Q: The target is the anti-sigma factor antagonist from Actinopolymorpha: MSTNETKANAVHNTGGADPQIRINASHTGAGALVASVTGDLDQATSQQLSQQLNHLLDERPAMVVLSLEDVPFLDSGGLDVLVNVQRRAHAEQVPVRICAPRRGPTKILQLTGLDVAFDIYPTVGDALAGTANAGSPFA

The starting minibinder is: MSFEELHKLFFELLEEAMREDNEEIEKRLREIRKEIKSFLRQMPDAEEAKEEFKKAKPAPRLGKATAEAMLDRTLKEVRR

Predicted structure:
């Protein structure tokens, strides 16, 4: 929770080397795809992020769980990617579940009112449980 | 202030809030969002609000999809 406050007070550096954003995807036995994003979701990384997420959707997974646990920063470019991915996934009837947004990205989602437009879960496990947060910590 | 100007101001301050943790900017964003909601409540239906949104010029850095998603979310809030 506190990690994003430090990032929010820092100058955002967009001049970093490749890669500034990584997506590690893993498949579950039920056909869900867990995409763990690491790095800033911003205008500098938005095109790369969009391309990678669209590639994952091209596989036609049963569901995408998008983990923002390692995403300290979100700006309007990152928002645009999330919205566009959600729109495409919705049109293709692929559920997208977001999990573990840090305080900074959560604040931006709340300020825009988009925090309720996405299915957001506290953890990957909660998102994989698939019952709209109802069954997440049984185990 | 017109809907177009109000929407543009909101996004400019949102970009500033993304760059730094500033409680005064966040407070102002919440107040502007209330004004946007009040403006939208004065419209008879969602189609009129969408037409007003189309007339507003896009913010320079906000993608069309994001702006439309924010409008759609806000319309759901004011009509429920």
């Amino acid at each position: 929770m506190s990690t994003n406050e430090t990032k929010a007070n820092a100058v955002h550096n967009t001049g970093g080397a490749d890669p500034q954003i990584r997506i590690n995807a893993s498949h579950t036995g039920a056909g869900a795809l867990v995409a763990s994003v690491t790095g800033d979701l911003d205008q500098a990384t938005s095109q790369q992020l969009s391309q990678q997420l669209n590639h994952l959707l091209d596989e036609r997974p049963a569901m995408v769980v998008l983990s923002l646990e390692d995403v300290p920063f979100l700006d309007s470019g990152g928002l645009d990617v999330l919205v566009n991915v959600q729109r495409r996934a919705h049109a293709e009837q692929v559920p997208v579940r977001i999990c573990a947004p840090r305080r900074g990205p959560t604040k931006i989602l709340q300020l825009t009112g988009l925090d309720v437009a996405f299915d957001i879960y506290p953890t990957v496990g909660d998102a994989l449980a698939g019952t709209a947060n109802a069954g997440s910590p049984f185990a | 202030m017109s809907f177009e100007e109000l929407h543009k101001l909101f996004f400019e301050l949102l970009e500033e809030a993304m760059r730094e943790d500033n409680e005064e900017i966040e407070k102002r964003l919440r107040e502007i969002r209330k004004e946007i909601k009040s403006f939208l409540r004065q419209m008879p239906d969602a189609e009129e609000a969408k037409e007003e949104f189309k007339k507003a010029k896009p913010a320079p850095r906000l993608g069309k999809a994001t702006a439309e998603a924010m409008l759609d979310r806000t319309l759901k809030e004011v009509r429920r």

All structures and binding changes here are computed predictions, not experimental observations.

The first step is F10I, in the binder's first helix, where Phe10 only grazes target Leu111. Does it compromise predicted binding?

A: Yes, severely. The variant has no reliable bound pose. With so little contact at stake, the cause may be internal, since beta-branched isoleucine could suit this helix poorly. The starting design remains the reference for comparison.

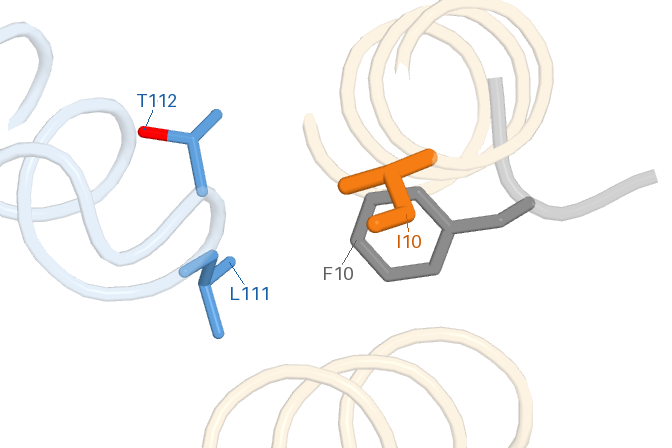
F10I beside target Leu111 and Thr112, with the old side chain gray, the new one orange and target residues blue. Dashes in these pictures mark polar contacts in a single prediction; the text goes by what most predictions agree on, which may be fewer bonds.

Q: Binder Glu15, in the same helix, brushes target Ser76. Is binding gained or reduced with E15A?

A: Neither; predicted binding is about the same. Ala15 has no lasting contact, suggesting the glutamate is dispensable. Binder Gly63 adds a backbone hydrogen bond to target Asp80 and binder Ala65 meets target Val83, without evident benefit.

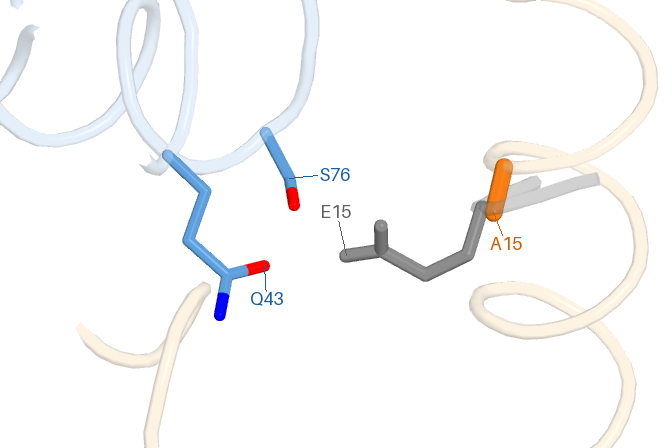
E15A with target Gln43 and Ser76.

Q: Glu77, in the binder's fourth helix, has no persistent target contact. Which way does E77D shift affinity?

A: Neither way; predicted affinity holds. Aspartate keeps the charge and likewise stays off the target. A new salt bridge elsewhere, from binder Asp21 to target Arg103, brings no clear gain.

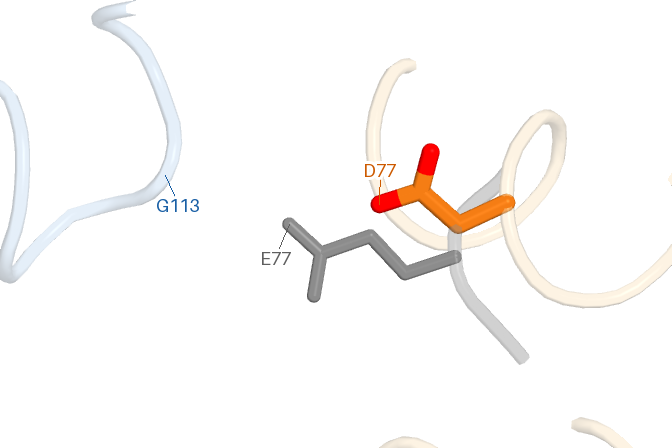
E77D with target Gly113.

Q: Binder loop residue Asp21 forms a salt bridge with target Lys107. Binder Thr66, in the fourth helix, rests against target Leu79 and hydrogen-bonds to target Asp80's side chain and backbone. Is D21S with T66Q enhancing, neutral or detrimental?

A: Strongly detrimental in the prediction, and no dependable pose emerges. Losing the charge, lengthening a closely fitted side chain, or both could be responsible.

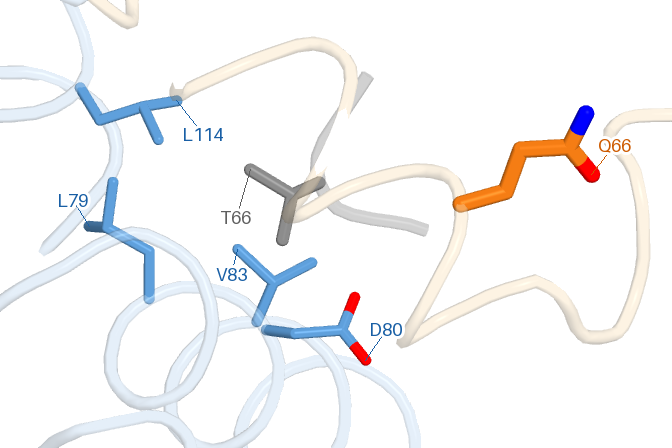
T66Q, with the variant laid onto the earlier design's pose, among target Leu79, Asp80, Val83 and Leu114.

Q: Glu26, in the binder's second helix, lies against target Lys107 and Leu111 and forms a salt bridge with the lysine. Is binding lower or higher after E26Q?

A: Lower, as modelled. Gln26 keeps the leucine contact but loses the lysine, and a new backbone hydrogen bond from binder Arg61 to target Gln43 does not compensate. Glutamine is similar in size to glutamate, so the missing charge is the likely cause.

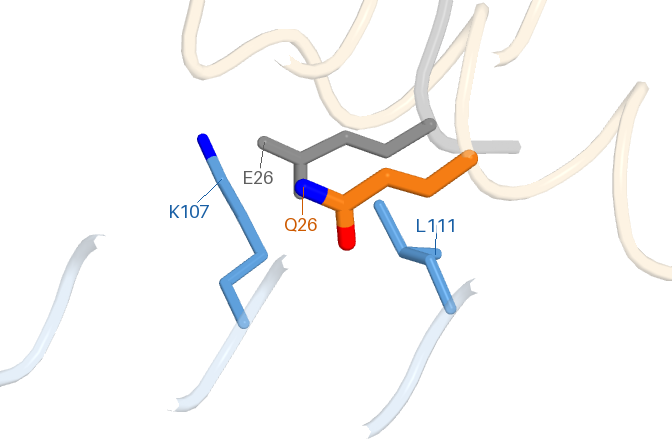
E26Q with target Lys107 and Leu111.

Q: Met18, in the binder's first helix, nestles against target Asp75, Ser76 and Ile108. Tell me if M18R compromises binding.

A: Yes, predicted binding weakens. Arg18 keeps the isoleucine contact and forms a salt bridge with the aspartate, but loses the serine. This partly nonpolar spot probably suits methionine better than a charged group that is costly to strip of water.

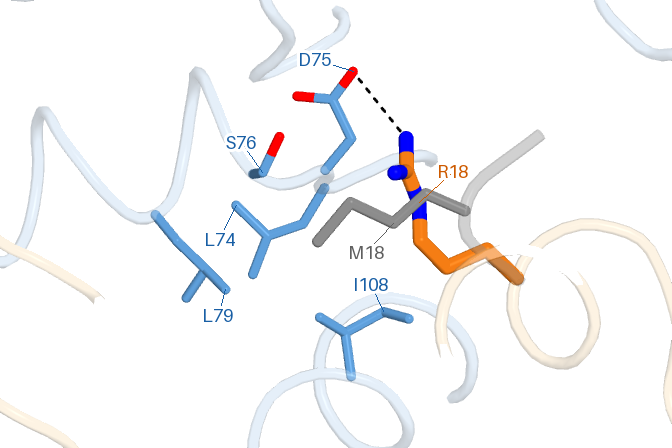
M18R with target Asp75, Ser76 and Ile108.

Q: Binder Arg19, in the first helix, skims target Ala8, while binder Arg73, in the fourth, leans on target Val116. Is binding gained or reduced with R19M plus R73N?

A: Neither, by the prediction. Met19 has no stable contact, and Asn73 exchanges the valine contact for a hydrogen bond to target Gly113's backbone. The backbones of binder Arg61 and Gly63 also bond to target Gln43 and Asp80, respectively. Gains and losses may cancel.

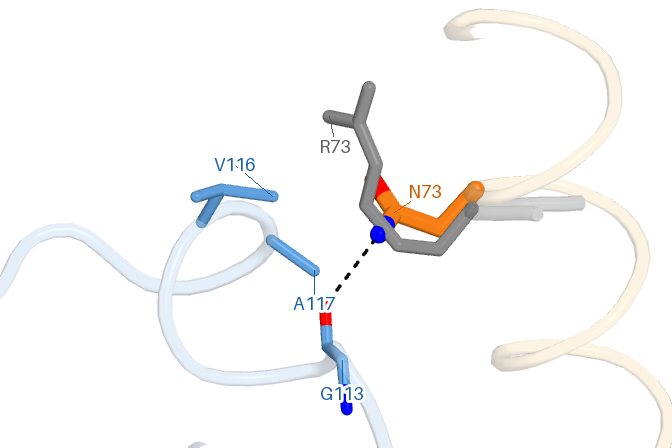
R73N with target Gly113, Val116 and Ala117.

Q: Binder Glu68, in the fourth helix, makes a salt bridge with target Arg87. How would you classify E68A?

A: Neutral for computed affinity. Alanine loses the bridge and adds nothing. That charge pair probably contributes little, as is common when water competes for both partners.

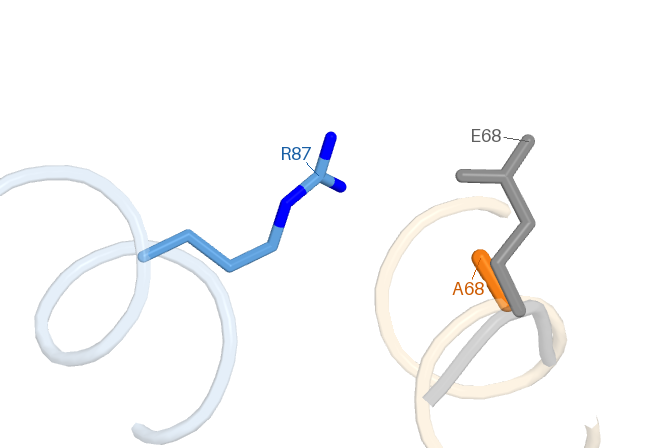
E68A with target Arg87.

Q: Binder Arg33, in the second helix, lightly touches target Leu111, Thr112 and Gly113. Is binding lower or higher after R33Y?

A: Essentially the same in the model. The tyrosine finds no steady partner, so this position seems peripheral.

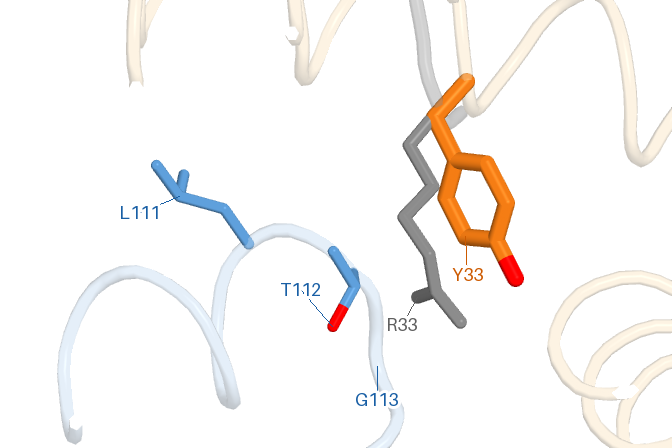
R33Y with target Leu111, Thr112 and Gly113.

Q: Binder Ala17, in the first helix, just reaches target Lys107, Ile108 and Leu111. Does A17L compromise binding?

A: No, predicted binding is intact, though no better. Leu17 touches the same residues just as faintly, so its bulk apparently fills no useful pocket. Binder Asp21 pairs with target Arg103 and binder Arg30 meets target Leu111, but the starting design is still the reference.

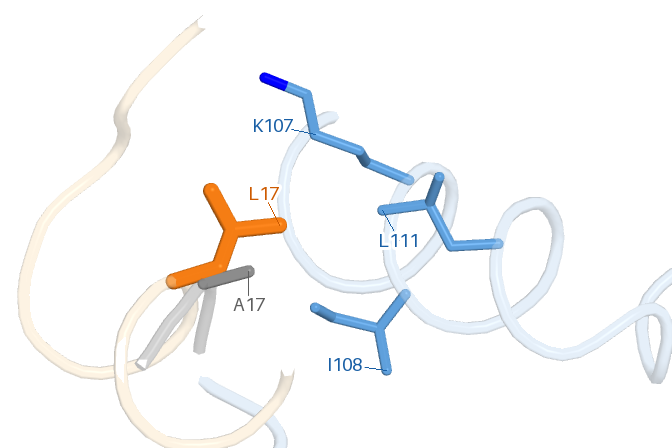
A17L with target Lys107, Ile108 and Leu111.

Q: Return to binder Glu26, with its bridge to target Lys107 and contact with target Leu111. Is binding gained or reduced with E26D?

A: Gained, the model predicts, and E26D enters the reference. Asp26 keeps the same partners and the bridge, so contacts alone do not explain the gain. A shorter side chain may lose less freedom on binding while retaining the charge that glutamine lacks.

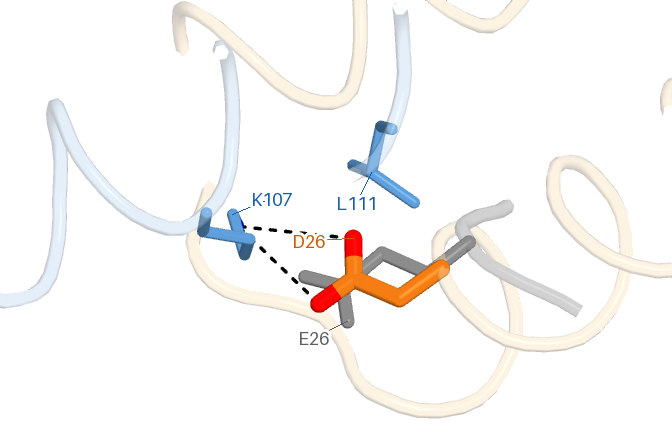
E26D with target Lys107 and Leu111.

Q: In this reference, binder Arg73 still rests on target Val116. Predict the direction in which R73Q shifts affinity.

A: Upward; expected affinity rises, and R73Q is carried forward too. Gln73 keeps the valine contact, leaving the reason uncertain. Glutamine may be long enough to pack there, unlike asparagine, while shedding arginine's charge and some of its flexibility.

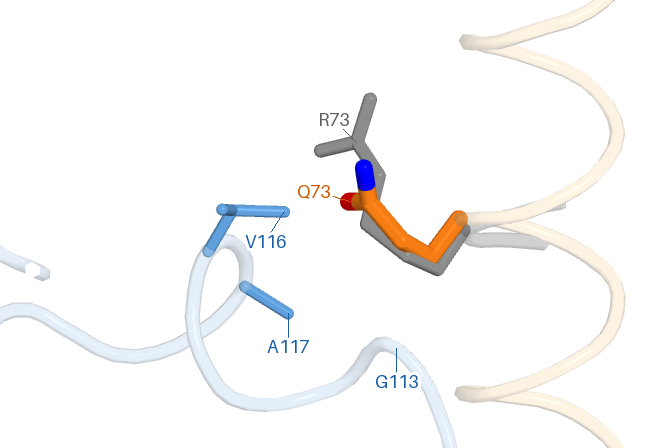
R73Q with target Gly113, Val116 and Ala117.

Q: Binder Ala17 grazes target Lys107, Ile108 and Leu111, and binder loop residue Leu62 sits against target Ser76. Is A17E with L62I enhancing, neutral or detrimental?

A: Detrimental to predicted binding, so neither is kept. Glu17 forms a salt bridge with the lysine and Ile62 keeps the serine contact, but binder Asp26 loses target Leu111. Another acid may crowd those already around the lysine, although the isoleucine could also be responsible.

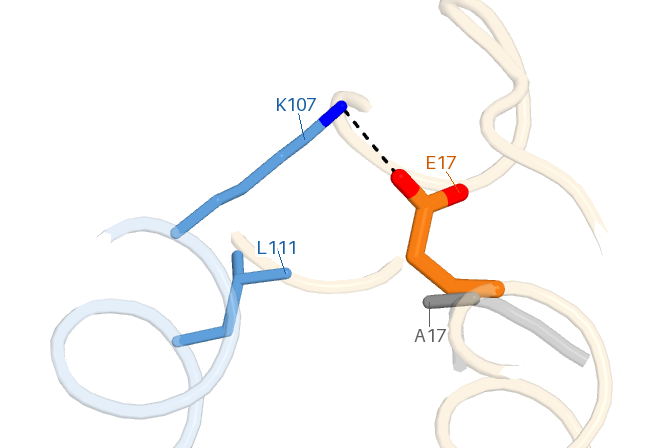
A17E with target Lys107 and Leu111.

Q: Binder Phe10 has only a glancing contact with target Leu111. Is binding lower or higher after F10L?

A: Neither; modelled binding is much the same, and the reference stands. Leu10 makes no lasting target contact, and binder Asp26 no longer packs against target Lys107. Tolerance of leucine but not isoleucine fits a need for a helix-friendly shape, though the two steps use different references.

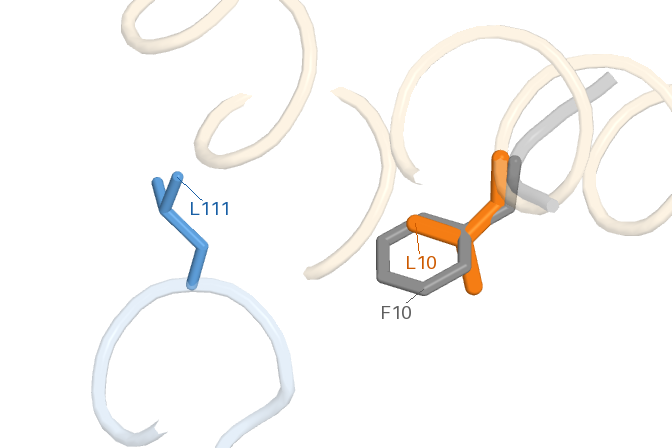
F10L with target Leu111.

Q: Binder Thr66 now lies against target Leu79 and Val83 and hydrogen-bonds to target Asp80. Classify the effect of T66D.

A: Highly detrimental to computed affinity. Asp66 still touches the leucine and bonds to target Asp80's backbone, but loses the valine and puts two negative charges close together. Repulsion and the loss of threonine's methyl group are plausible causes.

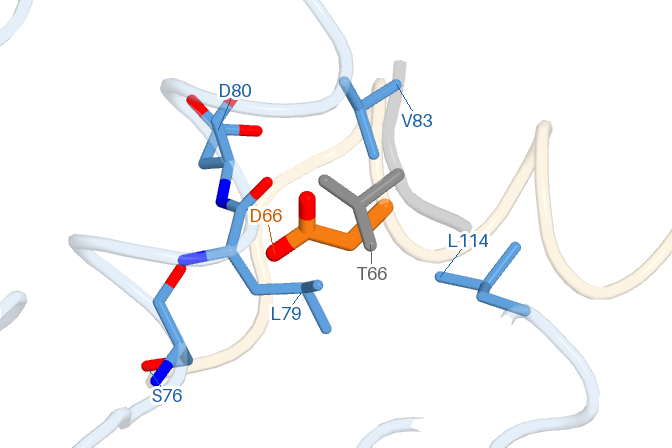
T66D with target Leu79, Asp80 and Val83.

Q: The next step changes that same threonine along with binder Arg30, which contacts target Leu111 from the second helix. Tell me if R30V with T66R compromises binding.

A: Yes, predicted binding falls sharply. Val30 hardly reaches the leucine. Arg66 forms a salt bridge with target Asp80 and touches target Ser76 and Leu79, but loses target Val83. Binder Arg61 and Leu62 lose their contacts with the serine, while binder Glu15 gains a hydrogen bond to it. Arginine's bulk may disturb the loop despite its complementary charge, but R30V's share is unknown.

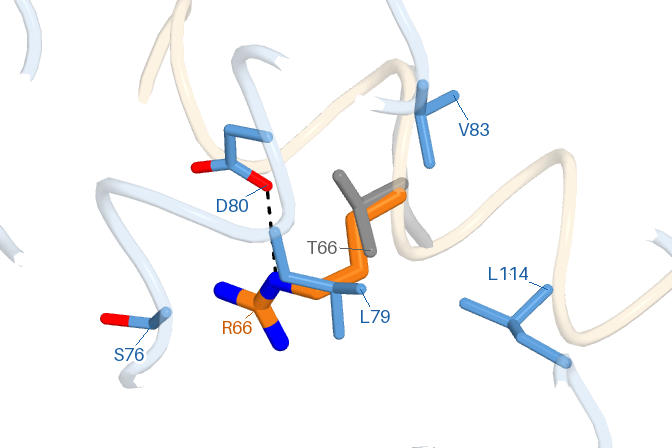
T66R with target Ser76, Leu79, Asp80 and Val83.

Q: Binder Asp21 pairs with target Lys107, and binder Arg33 skims target Leu111, Thr112 and Gly113. Is binding gained or reduced with D21G plus R33L?

A: Greatly reduced in the prediction, so the reference stays. Gly21 loses the salt bridge and Leu33 has no steady contact; a new bridge from binder Arg61 to target Asp75 does not compensate. Since position 33 tolerates tyrosine, the lost charge and a looser loop are likelier causes, though neither change is tested alone.

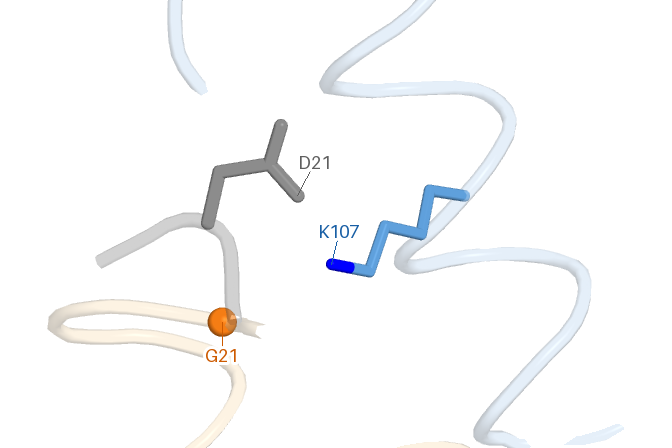
D21G with target Lys107.

Q: In the binder's loops, Asn22 brushes target Lys107, and Arg61 makes backbone hydrogen bonds to target Gln43 and Ser76. Which way does N22D with R61W shift affinity?

A: Upward; predicted affinity rises, and both changes are kept. Asp22 still only brushes the lysine. Trp61 packs against the serine in place of those hydrogen bonds, while binder Leu62 loses its contact there. The broad ring may cover this surface better, or the added negative charge may attract the lysine; the credit cannot be divided.

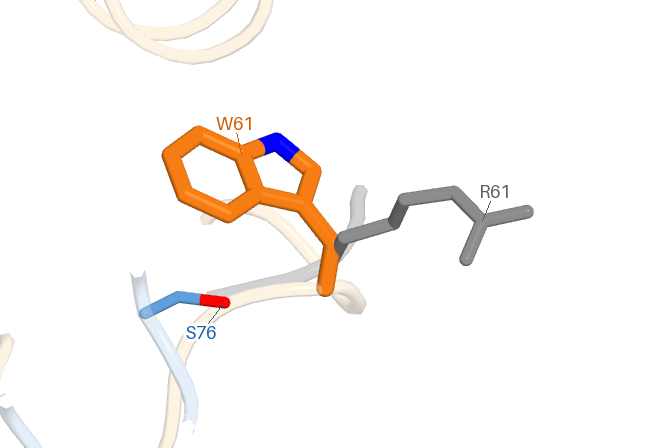
R61W beside target Ser76, with the old binder laid onto the new pose.

Q: Which design is best overall?

A: The one carrying N22D, E26D, R61W and R73Q. It is predicted to bind far better than the start, with a confidently modelled interface. Its sequence is: MSFEELHKLFFELLEEAMREDDEEIDKRLREIRKEIKSFLRQMPDAEEAKEEFKKAKPAPWLGKATAEAMLDQTLKEVRR

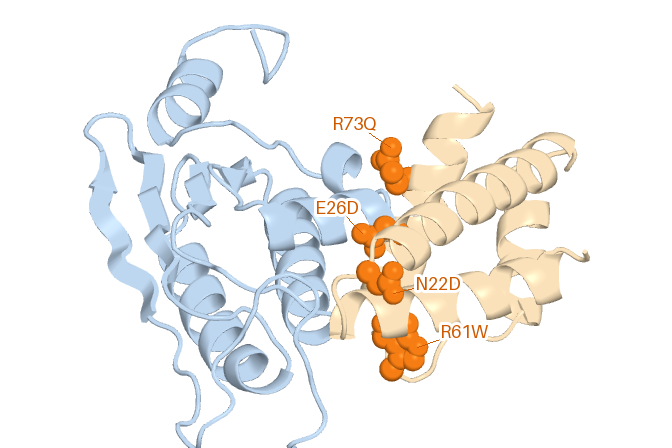
The whole final complex, with the target pale blue, the binder pale orange and side chains that differ from the start as orange spheres.

Q: What does this target want from a binder?

A: The predictions favor nonpolar packing bordered by acids that face target Arg103 and Lys107. Binder Asp21 pairs with both, and binder position 26 pairs with the lysine, preferring aspartate to glutamate and glutamate to glutamine. Binder Met18 covers target Asp75, Ser76 and Ile108. Binder Leu14, Leu29, Ala69 and Met70 cover the patch formed by target Val83, Leu111, Thr112 and Leu114, though no step tests them.

On the binder's fourth helix, they favor small, neutral, hydrogen-bonding Thr66 beside target Leu79 and Asp80, and Gln73 against target Val116 and Ala117. Binder Trp61, over target Ser76, is supported only together with Asp22. Individual changes at binder positions 15, 33, 68 and 77 make little difference.

The predictions argue against isoleucine at binder position 10, arginine at 18, a neutral amide at 26 and aspartate at 66. Less certainly, since the evidence comes from paired changes, they disfavor long side chains at 66 and losing the acid at 21. An added salt bridge is no guarantee of better predicted binding, especially when existing packing is lost along the way.